The target is a dTTP/UTP pyrophosphatase from Bacteroidota, possibly a single domain of the full protein. The site spans a loop, the helix that follows it and a nearby strand, and the binder is a 118-residue nanobody.

Target sequence: MLENLEKYKIILASNSPRRKELLSGLGIKYEVKTLPGIEETYPDTLKAEEIPLYIACEKAAAYRNTMHPDELIITADTIVWLDGVVMGKPHNEDDARQMLWKLSGKTHQVITGVCLTTVGAQRSFSAVTEVTFAELSDEEIDYYIRVYKPMDKAGSYGIQEWIGFIGVRGISGSYFNVMGLPVQRLYTELKKL

Starting nanobody: QVQLVESGGGLVQAGGSLRLSCVVSGSFSSNYLMGWYRQAPGKQRELVAAIKSDGSTDYVDSVKGRFTISKDNAKKTVYLQMNSLKPEDTADYFCNLFQFISDEGIVWGQGTQVTVSS

Modelled complex:
């Protein structure tokens, strides 16, 4: 499958272990390549899917200056979006605790923007998954932070971890998107190339 | 295919004003972000001001109160009014267009030079 991609050297522009695992699940050959010094800033006027789309395309622009003609570069960005606010990576444990308190008992969106870049073209798309948390007790939140240390994760959680087992009542959309890459939608877009 | 053409750059004395224009040709989405960026010699390109299709704006702190971004939908044009110019505003100024979901990604103009003499 995806034989139309045989002409490309596919580059995943991410060091995320989760994105590597997810892309490997498509059964395609790729390399990991990241560039230092890429900024992940965006204008404050952006909201929801606009944010990760902008960031994914901004990352892609950095690679375009040095990319080879046969390369297909995949960039992505994932945010947790609740009540008009991006829940980023926590700065400390108190920040993580506050994020989980805000997510508790609510439905939030996990939104990934993906940008596919060749020397001749770019294509971008977003994927949204709604995640509904049960009410989480203070004890459950403190235990999760202490044991799992979710300091490297947007929204201070990984759905594949204990908190997903005890705290996620349901999802609408791709589970894999919550992990960081909407691989079903990516597969569909890759077939169009 | 969308193309952007900047104009209005030039040489100006400190304290003076310039108005940059960015004209968009071709068909593009009604949901977009346009921005003005600048790049001084030897420096990274930086955001100066941005405007969304809904009219909301954002500015880098160093230009707040001095620069104004605006748009004219009928003319497919975005402006940067630059007042109270300082020598540190000297740079190449670029506009861009981001349509969020498109086959073109972020489209850049060719740039227009602004030089502010003391």
């Amino acid at each position: 499958m995806l034989e139309n991609l045989e002409k490309y050297k596919i580059i995943l522009a991410s060091n995320s272990p989760r994105r590597k695992e997810l892309l490997s699940g498509l059964g395609i050959k790729y390399e990991v390549k990241t560039l230092p010094g890429i900024e992940e800033t965006y204008p404050d006027t952006l909201k929801a899917e606009e944010i990760p789309l902008y960031i994914a395309c901004e990352k892609a622009a950095a690679y375009r200056n040095t990319m080879h003609p046969d390369e297909l570069i995949i960039t992505a960005d994932t945010i947790v979006w609740l009540d008009g606010v991006v829940m980023g990576k926590p700065h400390n444990e108190d920040d993580a605790r506050q994020m989980l308190w805000k997510l508790s008992g609510k439905t939030h969106q996990v939104i990934t923007g993906v940008c596919l870049t060749t020397v001749g073209a770019q294509r971008s798309f977003s994927a949204v998954t709604e995640v509904t948390f049960a009410e989480l007790s203070d004890e459950e939140i403190d235990y999760y932070i202490r044991v799992y240390k979710p300091m490297d994760k947007a929204g201070s959680y990984g759905i594949q971890e204990w908190i997903g087992f005890i705290g996620v009542r349901g999802i609408s959309g791709s589970y894999f998107n919550v992990m960081g890459l909407p691989v079903q939608r990516l597969y569909t877009e890759l077939k169009k190339l | 295919q969308v193309q952007l053409v900047e104009s209005g750059g030039g040489l100006v004395q400190a304290g003076g004003s310039l108005r940059l224009s960015c004209v968009v040709s071709g068909s593009f989405s009604s949901n977009y972000l346009m921005g003005w960026y600048r790049q001084a010699p030897g420096k990274q390109r930086e955001l100066v001001a941005a405007i969304k299709s809904d009219g909301s704006t954002d500015y880098v702190d160093s230009v707040k109160g001095r620069f104004t971004i605006s748009k004219d939908n009928a003319k497919k044009t975005v402006y940067l009014q630059m007042n109270s110019l300082k020598p540190e505003d000297t740079a190449d100024y670029f506009c861009n267009l981001f349509q969020f979901i498109s086959d073109e990604g972020i489209v850049w103009g060719q740039g227009t030079q602004v030089t502010v003499s003391s």

All structures and outcomes here come from computation, and none has been confirmed by experiment. Numbering runs sequentially along each chain and follows no antibody scheme.

At the outset, binder Leu33, Lys52 and Asp58 meet the target loop from Pro43 to Leu46. CDR3 lies against the target helix from Glu50 to Cys57 and reaches the strand at Arg123 and Ser124. The starting design is the first lead, and every swap is made in the binder.

## Mutant 1

The swap p.Ser102Gly removes a CDR3 side chain that only grazes target Gln122, Arg123 and Ser124. Predicted binding is about unchanged, so the current lead stays. Gly102 forms a backbone hydrogen bond with target Ser124, without evident benefit.

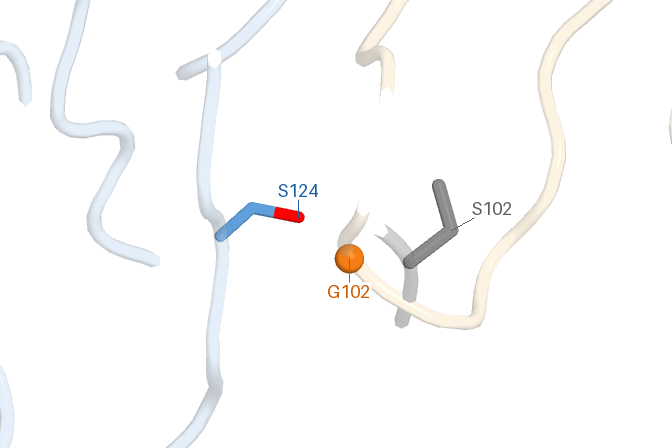
The p.Ser102Gly swap beside target Ser124, with the old side chain in gray, the new in orange and target residues in blue. Each close-up shows one of several predicted models, with close polar atoms joined by dashes; some don't hold up in repeat predictions, and the text doesn't count them.

## Mutant 2

In CDR3, p.Phe100Asn replaces a ring that packs on target Leu46 and Glu50, while its backbone bonds to Ser124. After this swap, predicted affinity is far lower, and it is dropped. The model finds no reliable placement for the nanobody. A small polar amide probably cannot replace the ring's broad nonpolar surface.

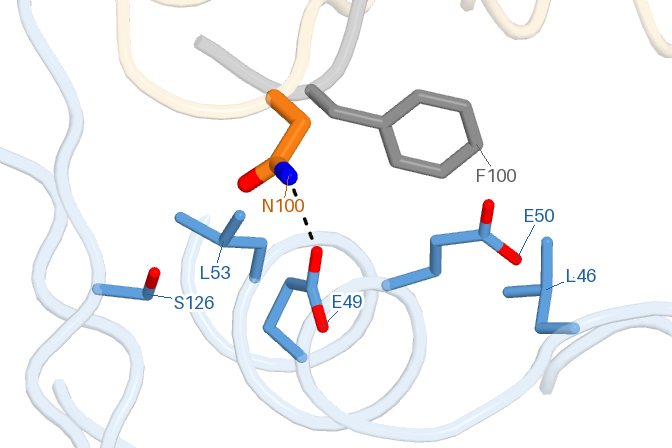
The p.Phe100Asn swap with target Leu46, Glu49, Glu50, Leu53 and Ser126.

## Mutant 3

Next is p.Leu33Gly, at a CDR1 leucine resting on target Pro43, Leu46 and Tyr54. It badly hurts predicted binding and is not kept. The binding mode becomes uncertain, plausibly because glycine leaves a gap in the hydrophobic patch between the target's loop and helix.

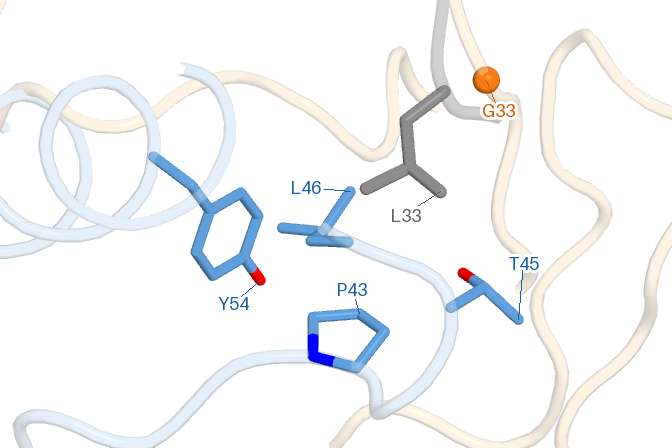
The p.Leu33Gly swap, laid onto the earlier design's pose, with target Pro43, Thr45, Leu46 and Tyr54.

## Mutant 4

CDR3 Phe98 lies on target Leu53, Tyr54 and Cys57. With p.Phe98Ile, the modelled association improves, and this mutant becomes the current lead.

Ile98 packs only on Tyr54, but binder Tyr37 now packs against and hydrogen-bonds to target Glu58, and binder Asp103 pairs its backbone with target Ser124. Binder Phe100 gives up its bond to Ser124, and binder Asp58 and Ile101 stop packing on target Asp44 and Leu53, respectively. The smaller side chain may let the nanobody settle more comfortably against the helix.

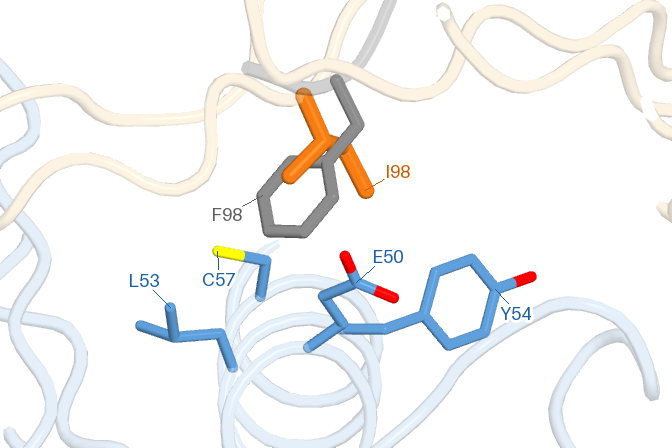
The p.Phe98Ile swap with target Glu50, Leu53, Tyr54 and Cys57.

## Mutant 5

CDR3 Ile101 now has no lasting contact with the target. The p.Ile101Thr swap boosts predicted affinity and joins the current lead. Thr101 makes no lasting contact either, and binder Asp103 moves near the like-charged target Glu189, so the contacts do not explain the gain. A more polar residue may simply suit an exposed position.

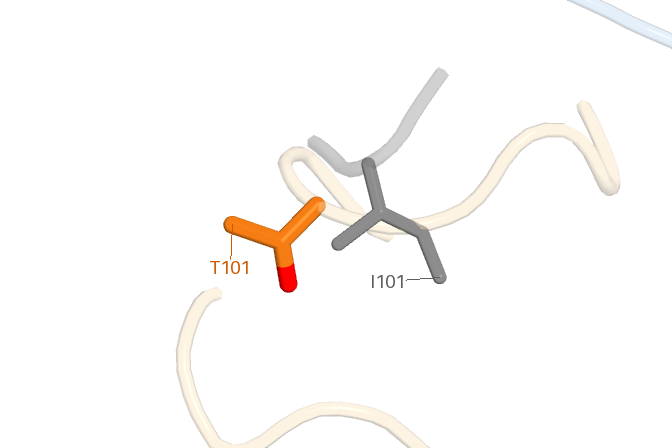
The p.Ile101Thr swap, with no target residue close enough to be drawn.

## Mutant 6

The swap p.Gly105Pro alters a CDR3 glycine that brushes target Cys57 and the strand from Gln122 to Ser124. Predicted binding weakens, and the current lead stays. Pro105 only grazes Gln122. Binder Phe100 gains packing on target Leu53, but binder Asp103 and Ile106 lose their backbone bonds to target Ser124 and Gln122. Proline's rigid ring probably bends CDR3 away from the strand.

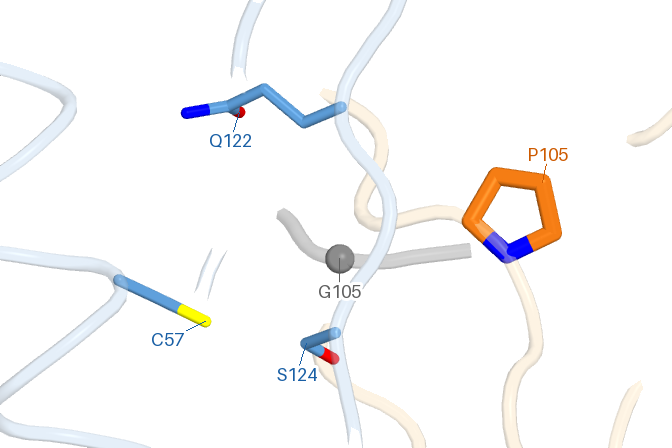
The p.Gly105Pro swap with target Cys57, Gln122 and Ser124.

## Mutant 7

In CDR2, p.Asp54Ser changes a residue with no persistent target contact. Afterwards, predicted affinity is much lower, and the swap is discarded. Ser54 also stays clear of the target, so the contacts offer no explanation. The aspartate might help hold CDR2 in shape.

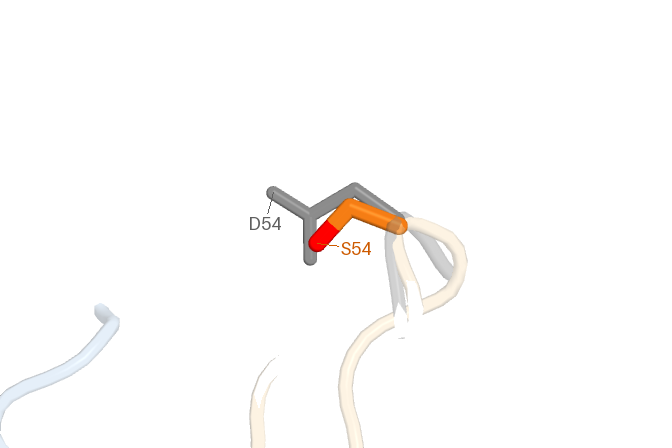
The p.Asp54Ser swap, with no target residue near enough to be shown.

## Mutant 8

Consider p.Ser102Gly + p.Ile106Gln, both in CDR3. Ser102 skims target Ser124, while Ile106 packs on target Cys57 and Glu58 and bonds through its backbone to Gln122. The pair helps predicted binding, and both swaps enter the current lead.

Gly102 still only skims Ser124. Gln106 keeps the backbone bond, packs on Cys57 and Gln122, and adds a hydrogen bond to the Cys57 backbone. Binder Ser56 trades packing on target Thr45 for a hydrogen bond, while binder Ala50 and Trp108 release target Pro43 and Ala61. Glutamine bridging helix and strand is a plausible cause, since Gly102 alone was neutral, but that test used an earlier lead.

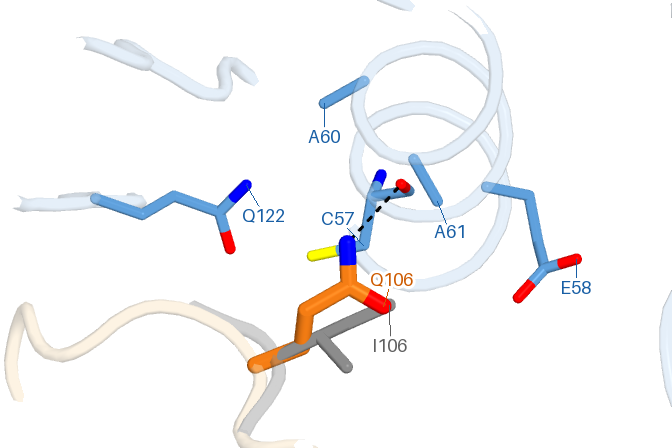
The p.Ile106Gln swap with target Cys57, Glu58, Ala60, Ala61 and Gln122.

## Mutant 9

Binder Asp58, in CDR2, packs on target Pro43 and hydrogen-bonds to the Asp44 backbone despite their like charges. Binder Gly105 now pairs its backbone with target Gln122. With p.Asp58Trp + p.Gly105Phe, the modelled association deteriorates sharply, and neither swap is kept.

Trp58 retains only the Pro43 packing, and Phe105 merely brushes the strand. The bonds from binder Ser56 to target Thr45 and from binder Asp103 to target Ser124 also go. Extra packing along the target loop apparently cannot compensate, though either swap could be responsible.

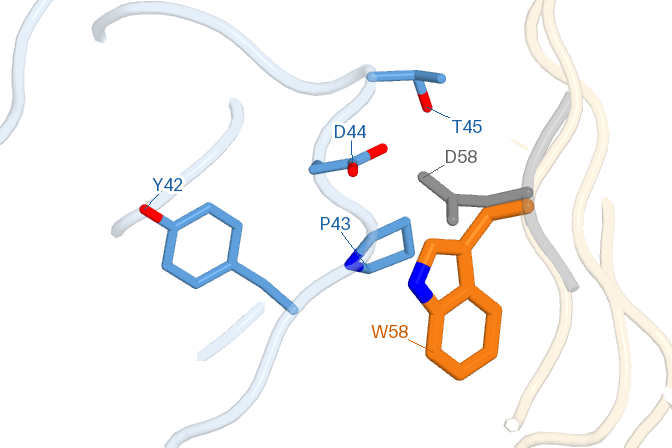
The p.Asp58Trp swap with target Tyr42, Pro43, Asp44 and Thr45.

## Mutant 10

The pair p.Asp58Gly + p.Gly102Ala changes the same partner of target Pro43 and Asp44, along with a glycine lightly touching target Ser124. It compromises predicted affinity and is set aside. Gly58 has no lasting contact, and Ala102 touches as lightly as before. Binder Leu47 and Ala50 pick up Pro43, while binder Asp103 stops packing on target Arg123. The lost Asp44 bond is a likely cost, but the swaps are not separated.

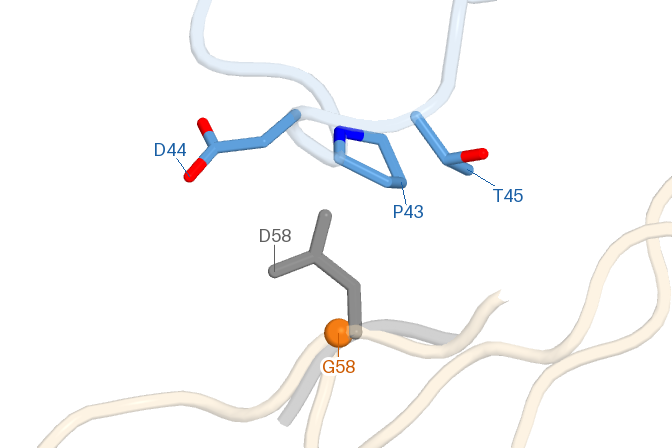
The p.Asp58Gly swap with target Pro43, Asp44 and Thr45.

## Mutant 11

The swap p.Ile98Phe restores the original ring where isoleucine now packs on target Tyr54 and Cys57. Predicted binding weakens greatly, so Ile98 stays. Phe98 regains target Leu53, and binder Gln106 bonds to target Glu58. However, Gln106 loses its bond to the Cys57 backbone, and binder Gly105 its pairing with target Gln122. The ring's bulk seems to displace the far end of CDR3.

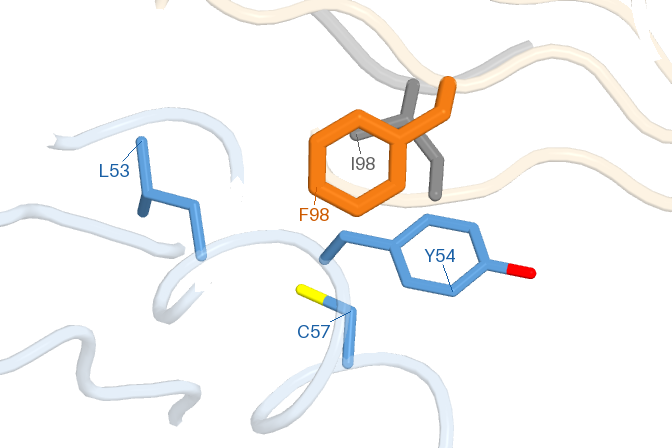
The p.Ile98Phe swap with target Leu53, Tyr54 and Cys57.

## Mutant 12

Binder Gln106 packs on target Cys57 and Gln122 and hydrogen-bonds to each. After p.Gln106Leu, expected affinity is far lower, and the current lead stands. Leu106 keeps the packing without the bonds, and binder Asp103 loses its salt bridge and packing with target Arg123 and its pairing with Ser124. The glutamine amide appears to steady this whole stretch of CDR3.

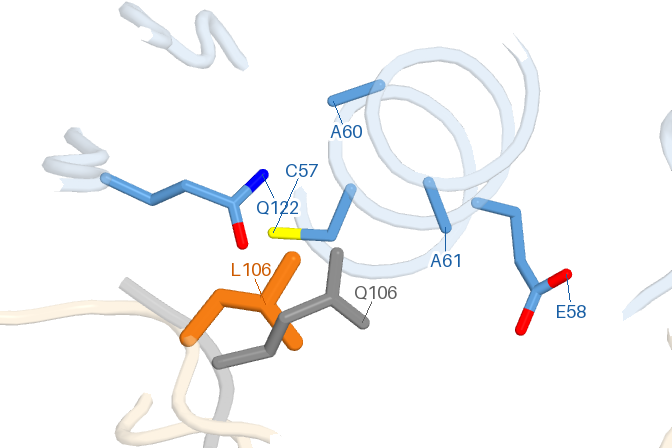
The p.Gln106Leu swap with target Cys57, Glu58, Ala60, Ala61 and Gln122.

## Mutant 13

Now take p.Phe100Met, at the ring that covers target Leu46 and Glu50. It severely hurts predicted binding and is not adopted. No dependable complex emerges. Since both methionine and asparagine fare badly, the position probably needs a flat, rigid shape as well as hydrophobicity.

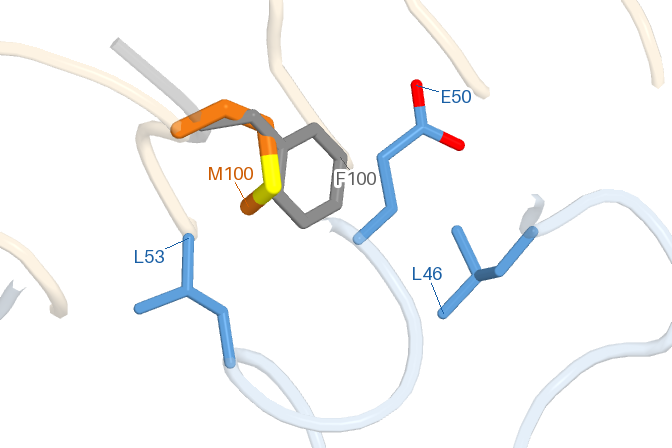
The p.Phe100Met swap, laid onto the earlier design's pose, with target Leu46, Glu50 and Leu53.

## Mutant 14

CDR2 Lys52 packs on target Thr45, bonds to its backbone and forms a salt bridge with target Glu50, while binder Gln106 links target Cys57 and Gln122. With p.Lys52Leu + p.Gln106Phe, the modelled association falls off steeply, and the pair is dropped.

Leu52 packs only on target Leu46, and Phe106 packs on Cys57 and Gln122 without bonding. Binder Ser56 loses its bond to Thr45, and binder Asp103 its pairing with target Ser124. Both swaps trade polar links for nonpolar contact, and their shares of the loss are unknown.

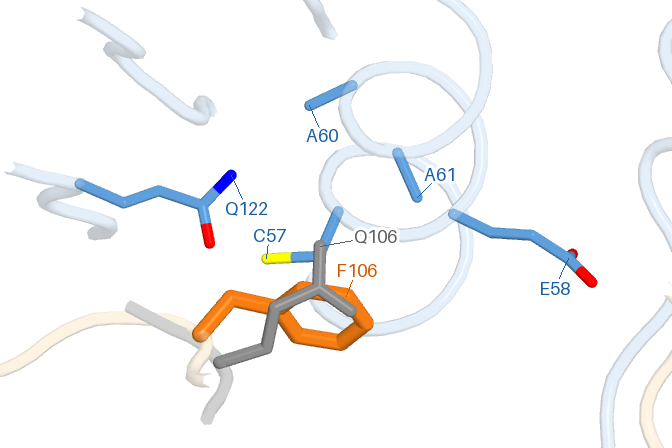
The p.Gln106Phe swap with target Cys57, Glu58, Ala60, Ala61 and Gln122.

## Mutant 15

In p.Ile98Leu + p.Gln106Glu, the outgoing isoleucine touches target Tyr54 and Cys57, and the glutamine touches Cys57 and Gln122. The pair heavily compromises predicted affinity, leaving the current lead in place. Leu98 reaches only Tyr54. Glu106 keeps the backbone bond to Gln122, but cannot donate a side-chain hydrogen bond to Cys57 and puts negative charge near target Glu58. That mismatch is a plausible cause, although Leu98 may contribute.

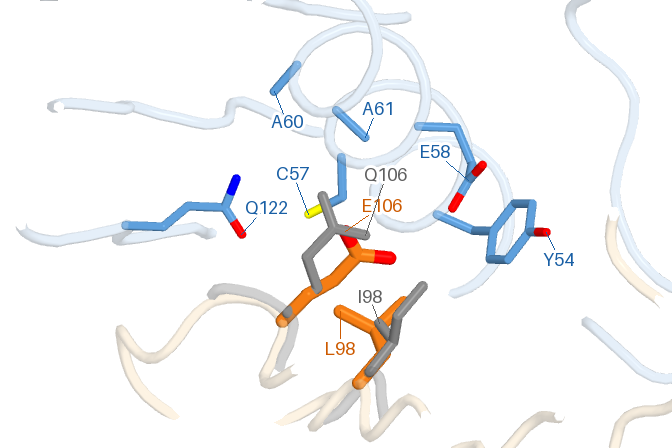
The p.Ile98Leu + p.Gln106Glu swaps with target Tyr54, Cys57, Glu58, Ala60, Ala61 and Gln122.

## Mutant 16

The swap p.Asp58Glu lengthens the binder acid that sits on target Pro43 and bonds to the Asp44 backbone. Predicted binding weakens, so aspartate stays. The glutamate keeps these contacts and adds packing on Asp44, which leaves the loss unexplained. A longer chain may be harder to hold in place beside a like charge.

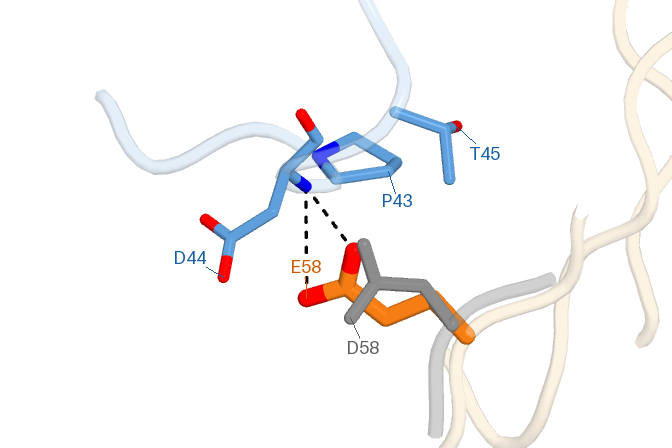
The p.Asp58Glu swap with target Pro43, Asp44 and Thr45.

## Mutant 17

The pair p.Asp58Tyr + p.Phe100Tyr changes the binder's contacts with target Pro43 and Asp44 and with Leu46 and Glu50, respectively. After these swaps, predicted affinity is much lower, and neither is kept. The nanobody cannot be placed with confidence. Both positions have been sensitive before, so this does not show whether Tyr100 alone would be tolerated.

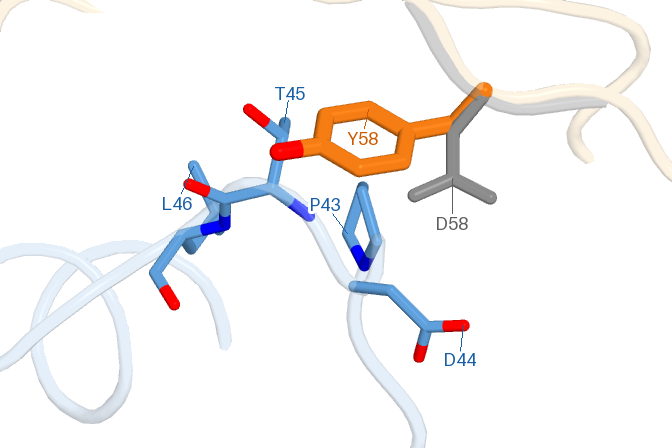
The p.Asp58Tyr swap, laid onto the earlier design's pose, with target Pro43, Asp44, Thr45 and Leu46.

## Mutant 18

Consider p.Gln106Asn, which shortens the amide spanning target Cys57 and Gln122. It hurts predicted binding, and glutamine stays. Asn106 keeps the Cys57 packing and the backbone bond to Gln122, but loses the bond to Cys57 and the packing on Gln122. Binder Leu47 and Trp108 gain contact with target Pro43 and Ala61. The amide is probably too short to reach its partner.

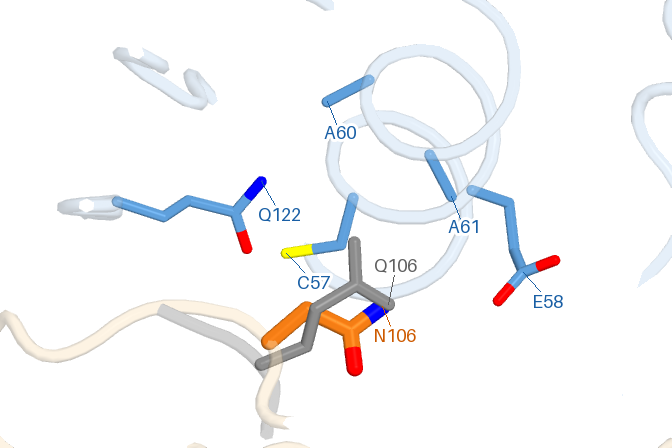
The p.Gln106Asn swap with target Cys57, Glu58, Ala60, Ala61 and Gln122.

## What the target wants

The best design overall is mutant 8, carrying p.Phe98Ile + p.Ile101Thr + p.Ser102Gly + p.Ile106Gln. It is predicted to bind far better than the start, with a confidently modelled interface.

Final nanobody: QVQLVESGGGLVQAGGSLRLSCVVSGSFSSNYLMGWYRQAPGKQRELVAAIKSDGSTDYVDSVKGRFTISKDNAKKTVYLQMNSLKPEDTADYFCNLIQFTGDEGQVWGQGTQVTVSS

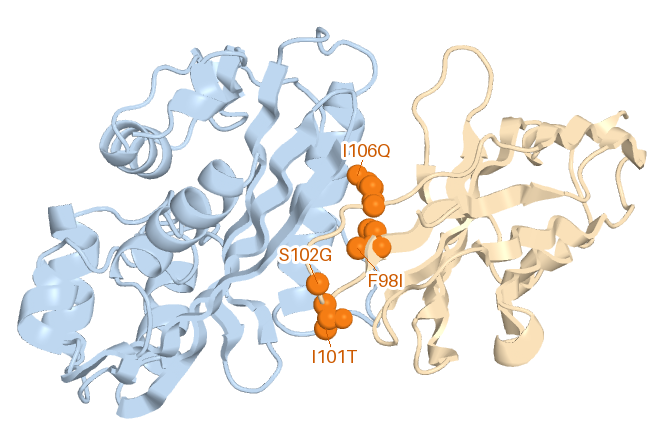
The final complex, with the target in pale blue, the binder in pale orange and side chains that differ from the start as orange spheres.

The predictions favor a closely fitted hydrophobic core: binder Leu33 on target Leu46 and Tyr54, a phenyl ring at 100 on target Leu46 and Glu50, and a compact isoleucine at 98 on target Tyr54 and Cys57. Binder Tyr37, never varied, bonds to target Tyr54 and Glu58.

Around that core, they favor polar groups of suitable length. A neutral glutamine at 106 reaches the target Cys57 backbone, and a short acid at 58 meets the target Asp44 backbone. Binder Lys52, changed only in a pair, links target Thr45 and Glu50, with Ser56 also bonding to Thr45. Binder residues 103 to 106 bond along the target strand, with glycine at 105 and Asp103 paired with target Arg123. Binder Asp54 and Thr101 are preferred despite lacking steady contacts.

The predictions argue against stripping the side chain at 33, giving up the ring at 100, restoring it at 98, or putting proline at 105. They also disfavor a nonpolar or shorter residue at 106, and probably an acid there. Above all, they discourage added packing that costs hydrogen bonds to the target's backbone.